The binder covered a surface of a TfoX/Sxy family protein made of strands and loops, where aromatic and methionine side chains lie among lysines and arginines. The binder was a 118-residue nanobody, numbered sequentially along the chain shown. All structures were predicted, and every outcome was computed from them rather than measured.

Target sequence: MPSQKIKAKSEKPKRAMPAFTKAPEEMVSLFERAMKDFPMAEMRKMFGYPAAFVNGNMFTGLFQEEMFLRLSDEDRAAIRKEYGTPLFEPMPGRPMRGYVLVPKYVRNSPKLLHMWLMKGMEYCKSLPAKVKRGRKSS

Starting nanobody: EVQLVESGGGLVQPGGSLRLSCAASGYTFSELVMGWYRQAPGKGREFVAAIDTDGGTLYADSVKGRFTISRDNSKNTVYLQMNSLRAEDTAVYYCAATDAGDYTVIYWGQGTQVTVSS

In silico complex, binder last:
Amino acid sequence: MPSQKIKAKSEKPKRAMPAFTKAPEEMVSLFERAMKDFPMAEMRKMFGYPAAFVNGNMFTGLFQEEMFLRLSDEDRAAIRKEYGTPLFEPMPGRPMRGYVLVPKYVRNSPKLLHMWLMKGMEYCKSLPAKVKRGRKSS
Amino acid sequence: EVQLVESGGGLVQPGGSLRLSCAASGYTFSELVMGWYRQAPGKGREFVAAIDTDGGTLYADSVKGRFTISRDNSKNTVYLQMNSLRAEDTAVYYCAATDAGDYTVIYWGQGTQVTVSS
Repeated sequence: MPSQKIKAKSEKPKRAMPAFTKAPEEMVSLFERAMKDFPMAEMRKMFGYPAAFVNGNMFTGLFQEEMFLRLSDEDRAAIRKEYGTPLFEPMPGRPMRGYVLVPKYVRNSPKLLHMWLMKGMEYCKSLPAKVKRGRKSS
Repeated sequence: EVQLVESGGGLVQPGGSLRLSCAASGYTFSELVMGWYRQAPGKGREFVAAIDTDGGTLYADSVKGRFTISRDNSKNTVYLQMNSLRAEDTAVYYCAATDAGDYTVIYWGQGTQVTVSS
């Protein structure tokens, strides 16, 4: 029996996606500056948050107060081993495979951030290009 | 596969109001982040408003205070109440959705035209 029925009899828990919070201006500025080094990336807004795509595949972006990054299995294991960073989990309990949060130490170092972003972009360039869906899909 | 159908667009005078609706099907609506984008002639598609699975909202600065996004999960519908409309709000408005647990793809509706003209 799923625990969802029990919720109706208790205090309303905050289990779903946390309420949107605007990404801090300094994070948006950091992201925009970093993306200047990636002119091949297509910048899009994912429900108000900036994100970057290559060949239709998302490789990085902001969500609330965090930056996320898509990496190969090898690079994802390496960054997690080095920094202990969690997988990207915009819906609590449903981590997105292939995506990690960029550690604060990395995003605060322009050279480290650039290196990891490059790894993510090159990985996503190696994936099959995604076909746009419907009119003017992104 | 999410299917999204917008309605409620039309011609309205400056200062007027419109309410857009978007009915969603083919997915568990309560797991969808819903939103609205718009595209004016000759411009790129821009974000307007979003509502998460718990009712949290986010607005583009250009519409904040004038537009209100809301959702009714019992009707699988998201709404955009647009007040104090201006000529620069003229655009095709697109309903958008993504799975909160698979935040990689935007599903799009077909769009509904909003024209603000005297």

In the starting model, binder V33, F47, A50, A96, T98 and I106 surrounded the target's own F47. CDR2 lay against target F20, while CDR3 reached target M46, M91, R94 and Y99. Each mutation was compared with the parent sequence, the best design up to that trial.

The first trial, I106L in CDR3, ranked lower than the parent sequence. Isoleucine had rested against target M46 and F47, whereas the leucine variant could not be placed reliably on the target. The two side chains are equal in size, so the position of the branch may matter here.

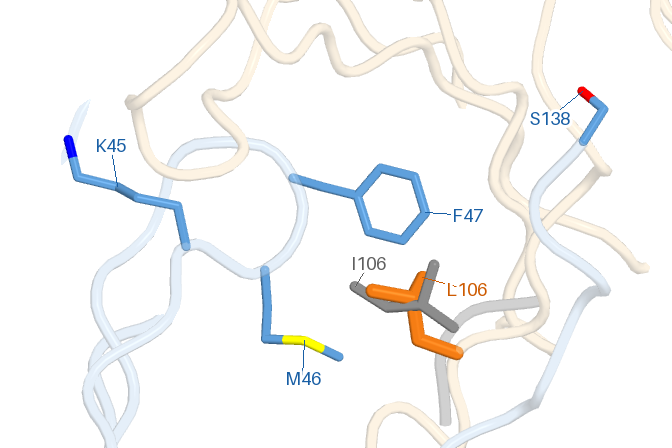
I106L beside target K45, M46, F47 and S138, with the old side chain gray, the new one orange and target residues blue. Dashes in these pictures mark polar contacts in a single prediction; the discussion ignores those that don't recur across predictions.

T104D in CDR3 outperformed the parent sequence in silico and was carried forward. Threonine had touched only target Y99. In a shifted pose, aspartate kept that contact, reached target M96 and hydrogen-bonded to Y99, with a backbone hydrogen bond to target K130 as well. The added polar contacts probably helped, although their effect could not be separated from the shift.

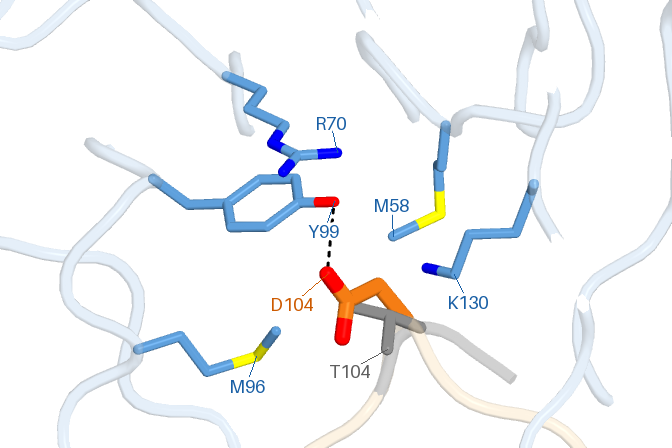
T104D with target M58, R70, M96, Y99 and K130.

A100P, in the same loop, scored above the parent sequence and was also retained. Alanine and proline both lay against target M17 and M91, so no new partner explained the gain. Proline restricts the backbone and may have steadied the loop while still fitting between the methionines.

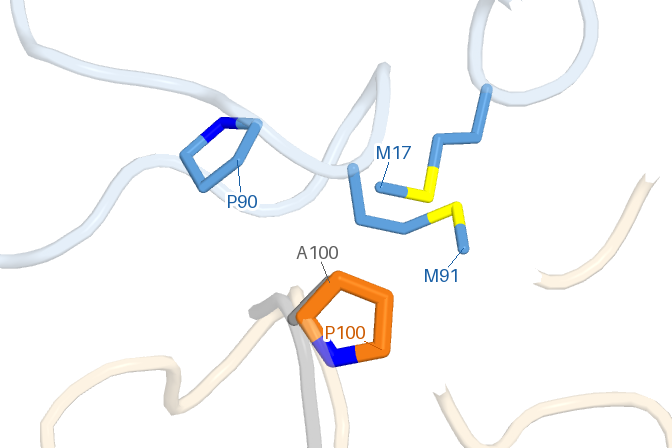
A100P with target M17, P90 and M91.

The neighbouring mutation D99G ranked far lower. Aspartate had formed a salt bridge with target R94, and glycine made no lasting contact. Binder E31 took over the bridge, P100 met R94 and Y103 reached target F68, but binder V33 and P100 both lost target M17. Glycine may have loosened CDR3 enough to rearrange its packing.

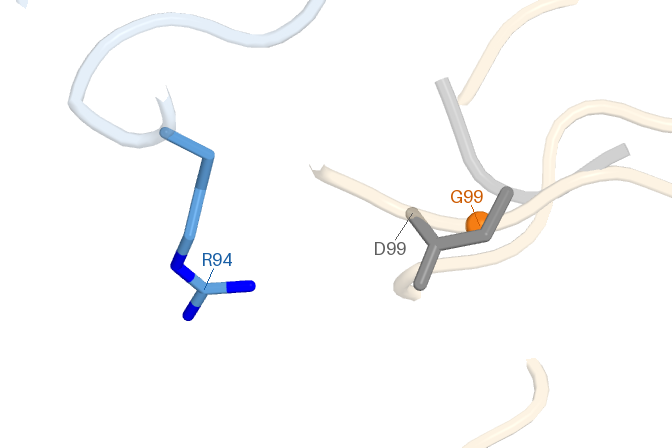
D99G with target R94.

With Y103F in CDR3, the design underperformed in silico. Removing the hydroxyl abolished a hydrogen bond to the backbone of target M46. The ring stayed against target M46, F63 and M96 but left F88. Elsewhere, binder Y37 gained packing against target F47, and binder F47 lost target K45. The hydroxyl probably helped to fix the ring in its hydrophobic surroundings.

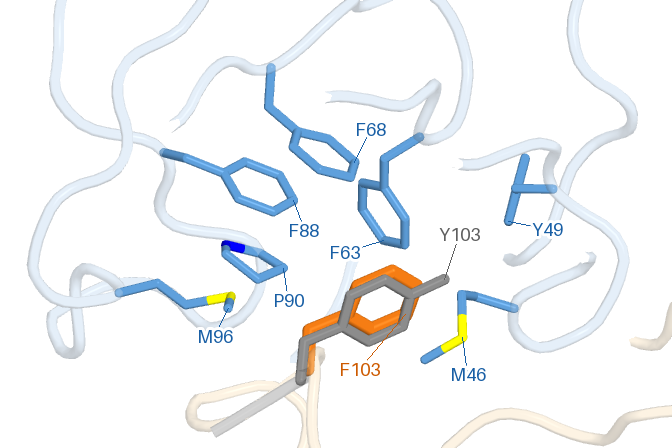
Y103F among target M46, F63, F88 and M96.

P100F scored far below the parent sequence. Proline had contacted target M17 and M91, whereas phenylalanine met target F20, F63, P90 and M91, and binder V33 also lost M17. The broader contact thus brought no net benefit, perhaps because the ring displaced nearby groups or the loop lost proline's restraint.

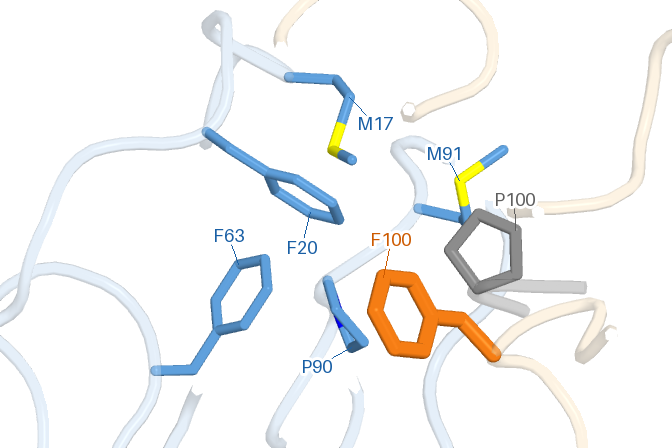
P100F with target M17, F20, F63, P90 and M91.

D99N underperformed by a wide margin in silico. Asparagine resembles aspartate in shape but lacks the charge that had paired with target R94, and the variant had no dependable pose. The lost charge may have contributed in this parent sequence, but there were no reliable new contacts to examine.

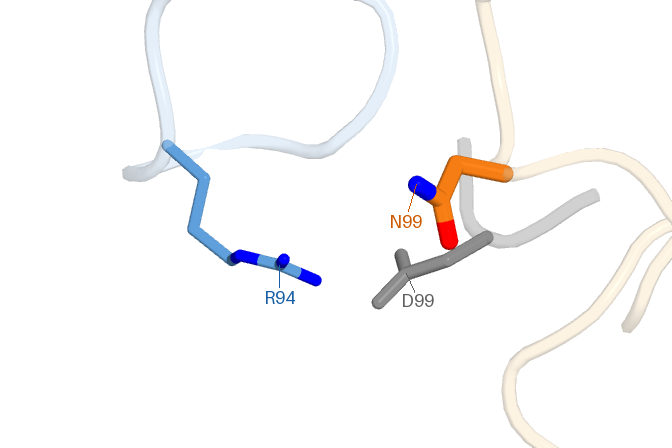
D99N laid onto the parent's pose, with target R94.

In CDR2, L58A ranked much lower. Leucine had spanned target F20, T21, K22, G48 and Y49, and with alanine the prediction settled on no clear binding arrangement. A methyl group was probably too small to cover this patch.

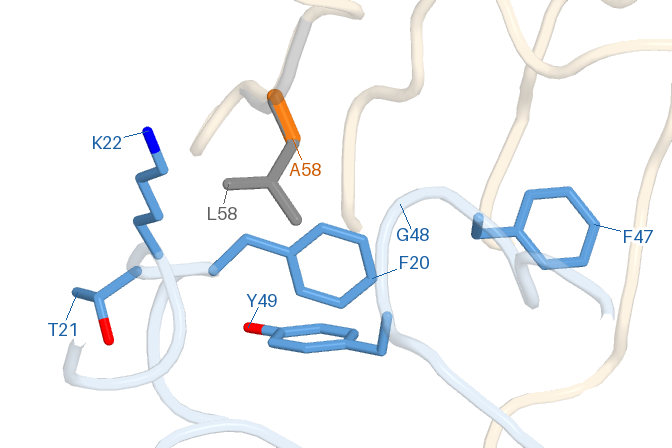
L58A laid onto the parent's pose, with target F20, T21, K22, G48 and Y49.

I106D scored far below the parent sequence. It replaced the isoleucine beside target M46 and F47 with a carboxylate, and the resulting pose was uncertain. Burying a charge against nonpolar side chains is costly. Together with the leucine result, this suggested that the site depended on both hydrophobicity and shape.

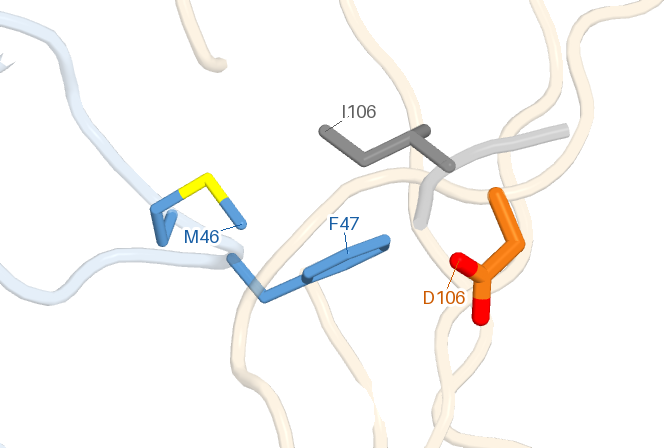
I106D laid onto the parent's pose, with target M46 and F47.

V33F in CDR1 ranked higher and joined T104D and A100P in the parent sequence. Valine had touched target M17, F20 and F47, and phenylalanine kept the latter two while exchanging M17 for target F63. Binder Y103 also gained target P90, and binder P100 lost M17. The larger ring appeared to fill out a cluster of target phenylalanines, and contact with M17 was evidently dispensable.

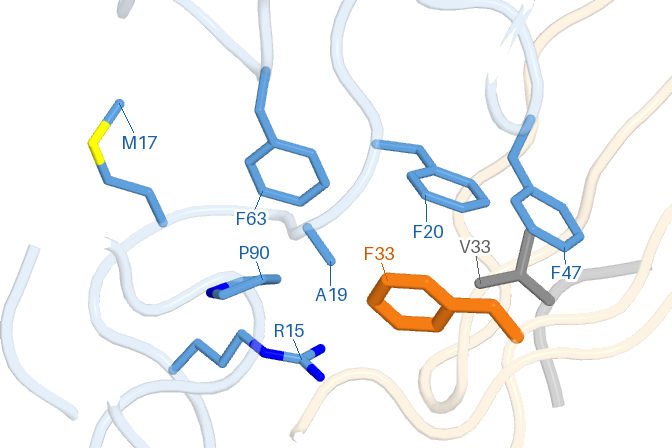
V33F with target M17, F20, F47, F63 and P90.

D99Q ranked about level with this new parent sequence and was not adopted. Glutamine gave up the salt bridge to target R94 and found no stable partner. Binder E31 bridged to R94 instead, binder Y27 hydrogen-bonded to it, and binder F33 reached target P90. These contacts may have compensated, although the E31 bridge had also appeared with D99G. Because the parent sequence now carried F33, the tolerance could not be assigned to glutamine alone.

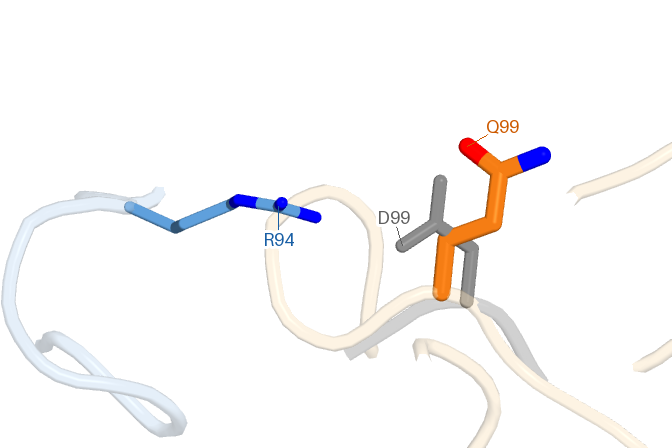
D99Q with target R94.

G101Y in CDR3 scored below the parent sequence. Glycine had only grazed target R94 and M96, whereas tyrosine leaned against R94. The salt bridge from binder D99 disappeared, binder F33 lost target F47, and binder D104 no longer packed against target Y99. Binder F33 gained target P90, and binder D52 bonded to the backbone of target A19, but the added bulk seemed to disturb more than it supplied.

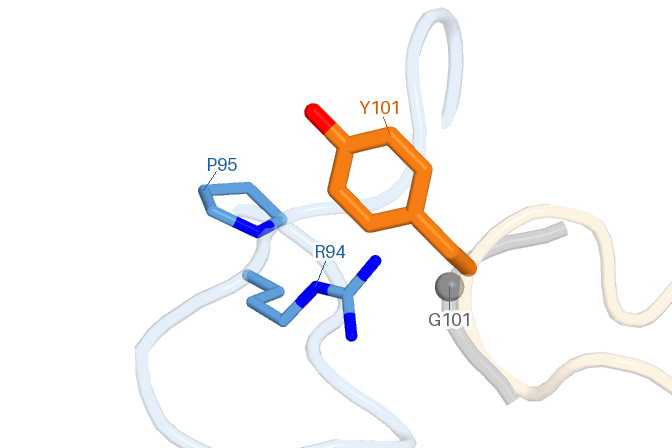
G101Y with target R94 and P95.

F33Y left the ranking essentially unchanged, so phenylalanine stayed. Tyrosine kept target F20 and F63, traded target F47 for A19, and hydrogen-bonded to the backbone of target P90. Binder D52 also gained a hydrogen bond to the A19 backbone. The new polar contacts may have balanced the lost aromatic one.

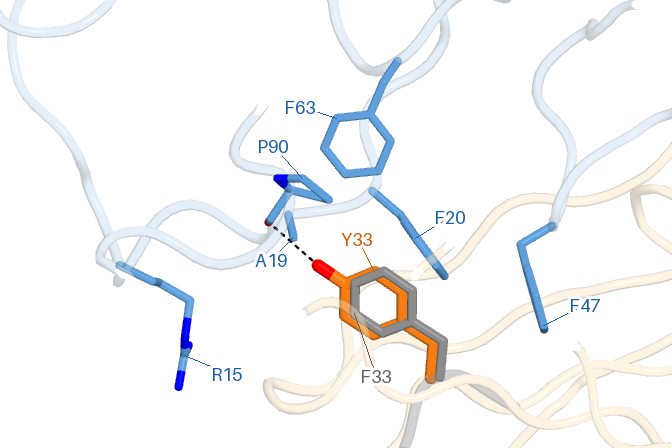
F33Y with target A19, F20, F47, F63 and P90.

E31Q in CDR1 scored on a par with the parent sequence and was not kept. Neither glutamate nor glutamine held a persistent contact with the target, so this charge seemed to matter little while binder D99 was present.

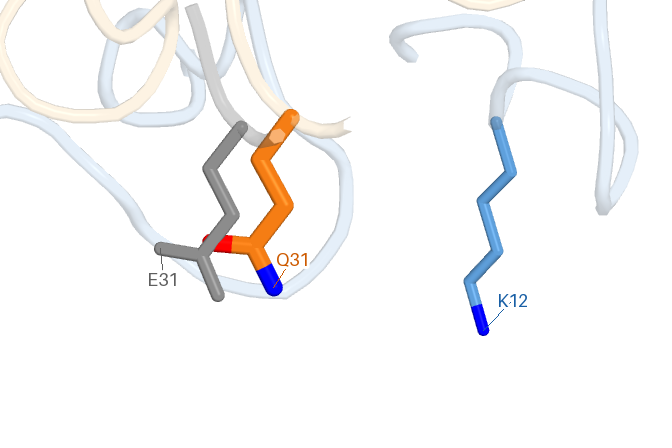
E31Q with target K12.

V105F in CDR3 performed much like the parent sequence in silico and was left out. Neither side chain engaged the target consistently, which probably explained why the extra bulk was tolerated.

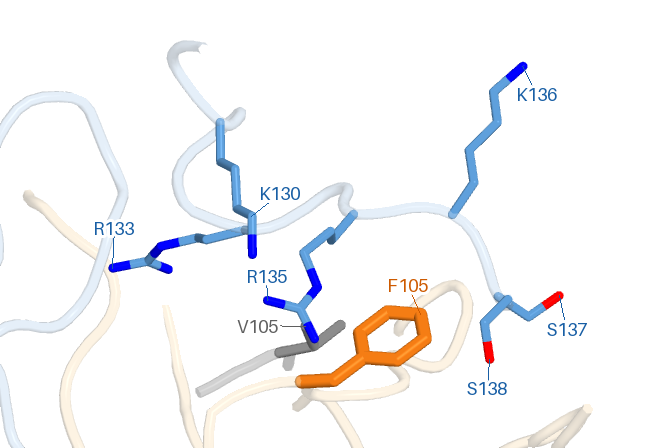
V105F with target K130, R133 and R135.

The best design overall carried V33F, A100P and T104D. It ranked far higher than the starting nanobody, and its interface was predicted with confidence.

Final nanobody: EVQLVESGGGLVQPGGSLRLSCAASGYTFSELFMGWYRQAPGKGREFVAAIDTDGGTLYADSVKGRFTISRDNSKNTVYLQMNSLRAEDTAVYYCAATDPGDYDVIYWGQGTQVTVSS

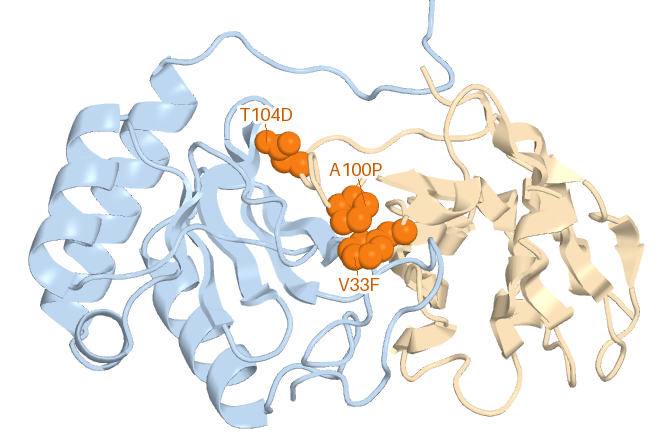
The final complex, with the target pale blue, the binder pale orange and the side chains of V33F, A100P and T104D as orange spheres.

The predictions favored a binder that closely covered the hydrophobic surface formed by target F20, M46, F47 and F63. On the nanobody, this meant phenylalanine or tyrosine at 33, leucine at 58, isoleucine at 106 and a compact proline at 100 beside target P90 and M91. Hydrogen bonds accompanied this packing, from binder Y103 to the target M46 backbone and from binder D104 to target Y99. Binder Y37, F47, A50, D52, A96 and T98 completed the interface but were not varied.

Target R94 had an acidic partner in the best designs, and aspartate at binder position 99 was the best-supported choice, although glutamine matched it alongside F33. The predictions disfavored glycine or asparagine at 99, the aromatic rings tried at 100 and 101, alanine at 58, loss of the hydroxyl at 103, and leucine or aspartate at 106. The mutations at 31 and 105, which lay outside the stable contacts, made little difference.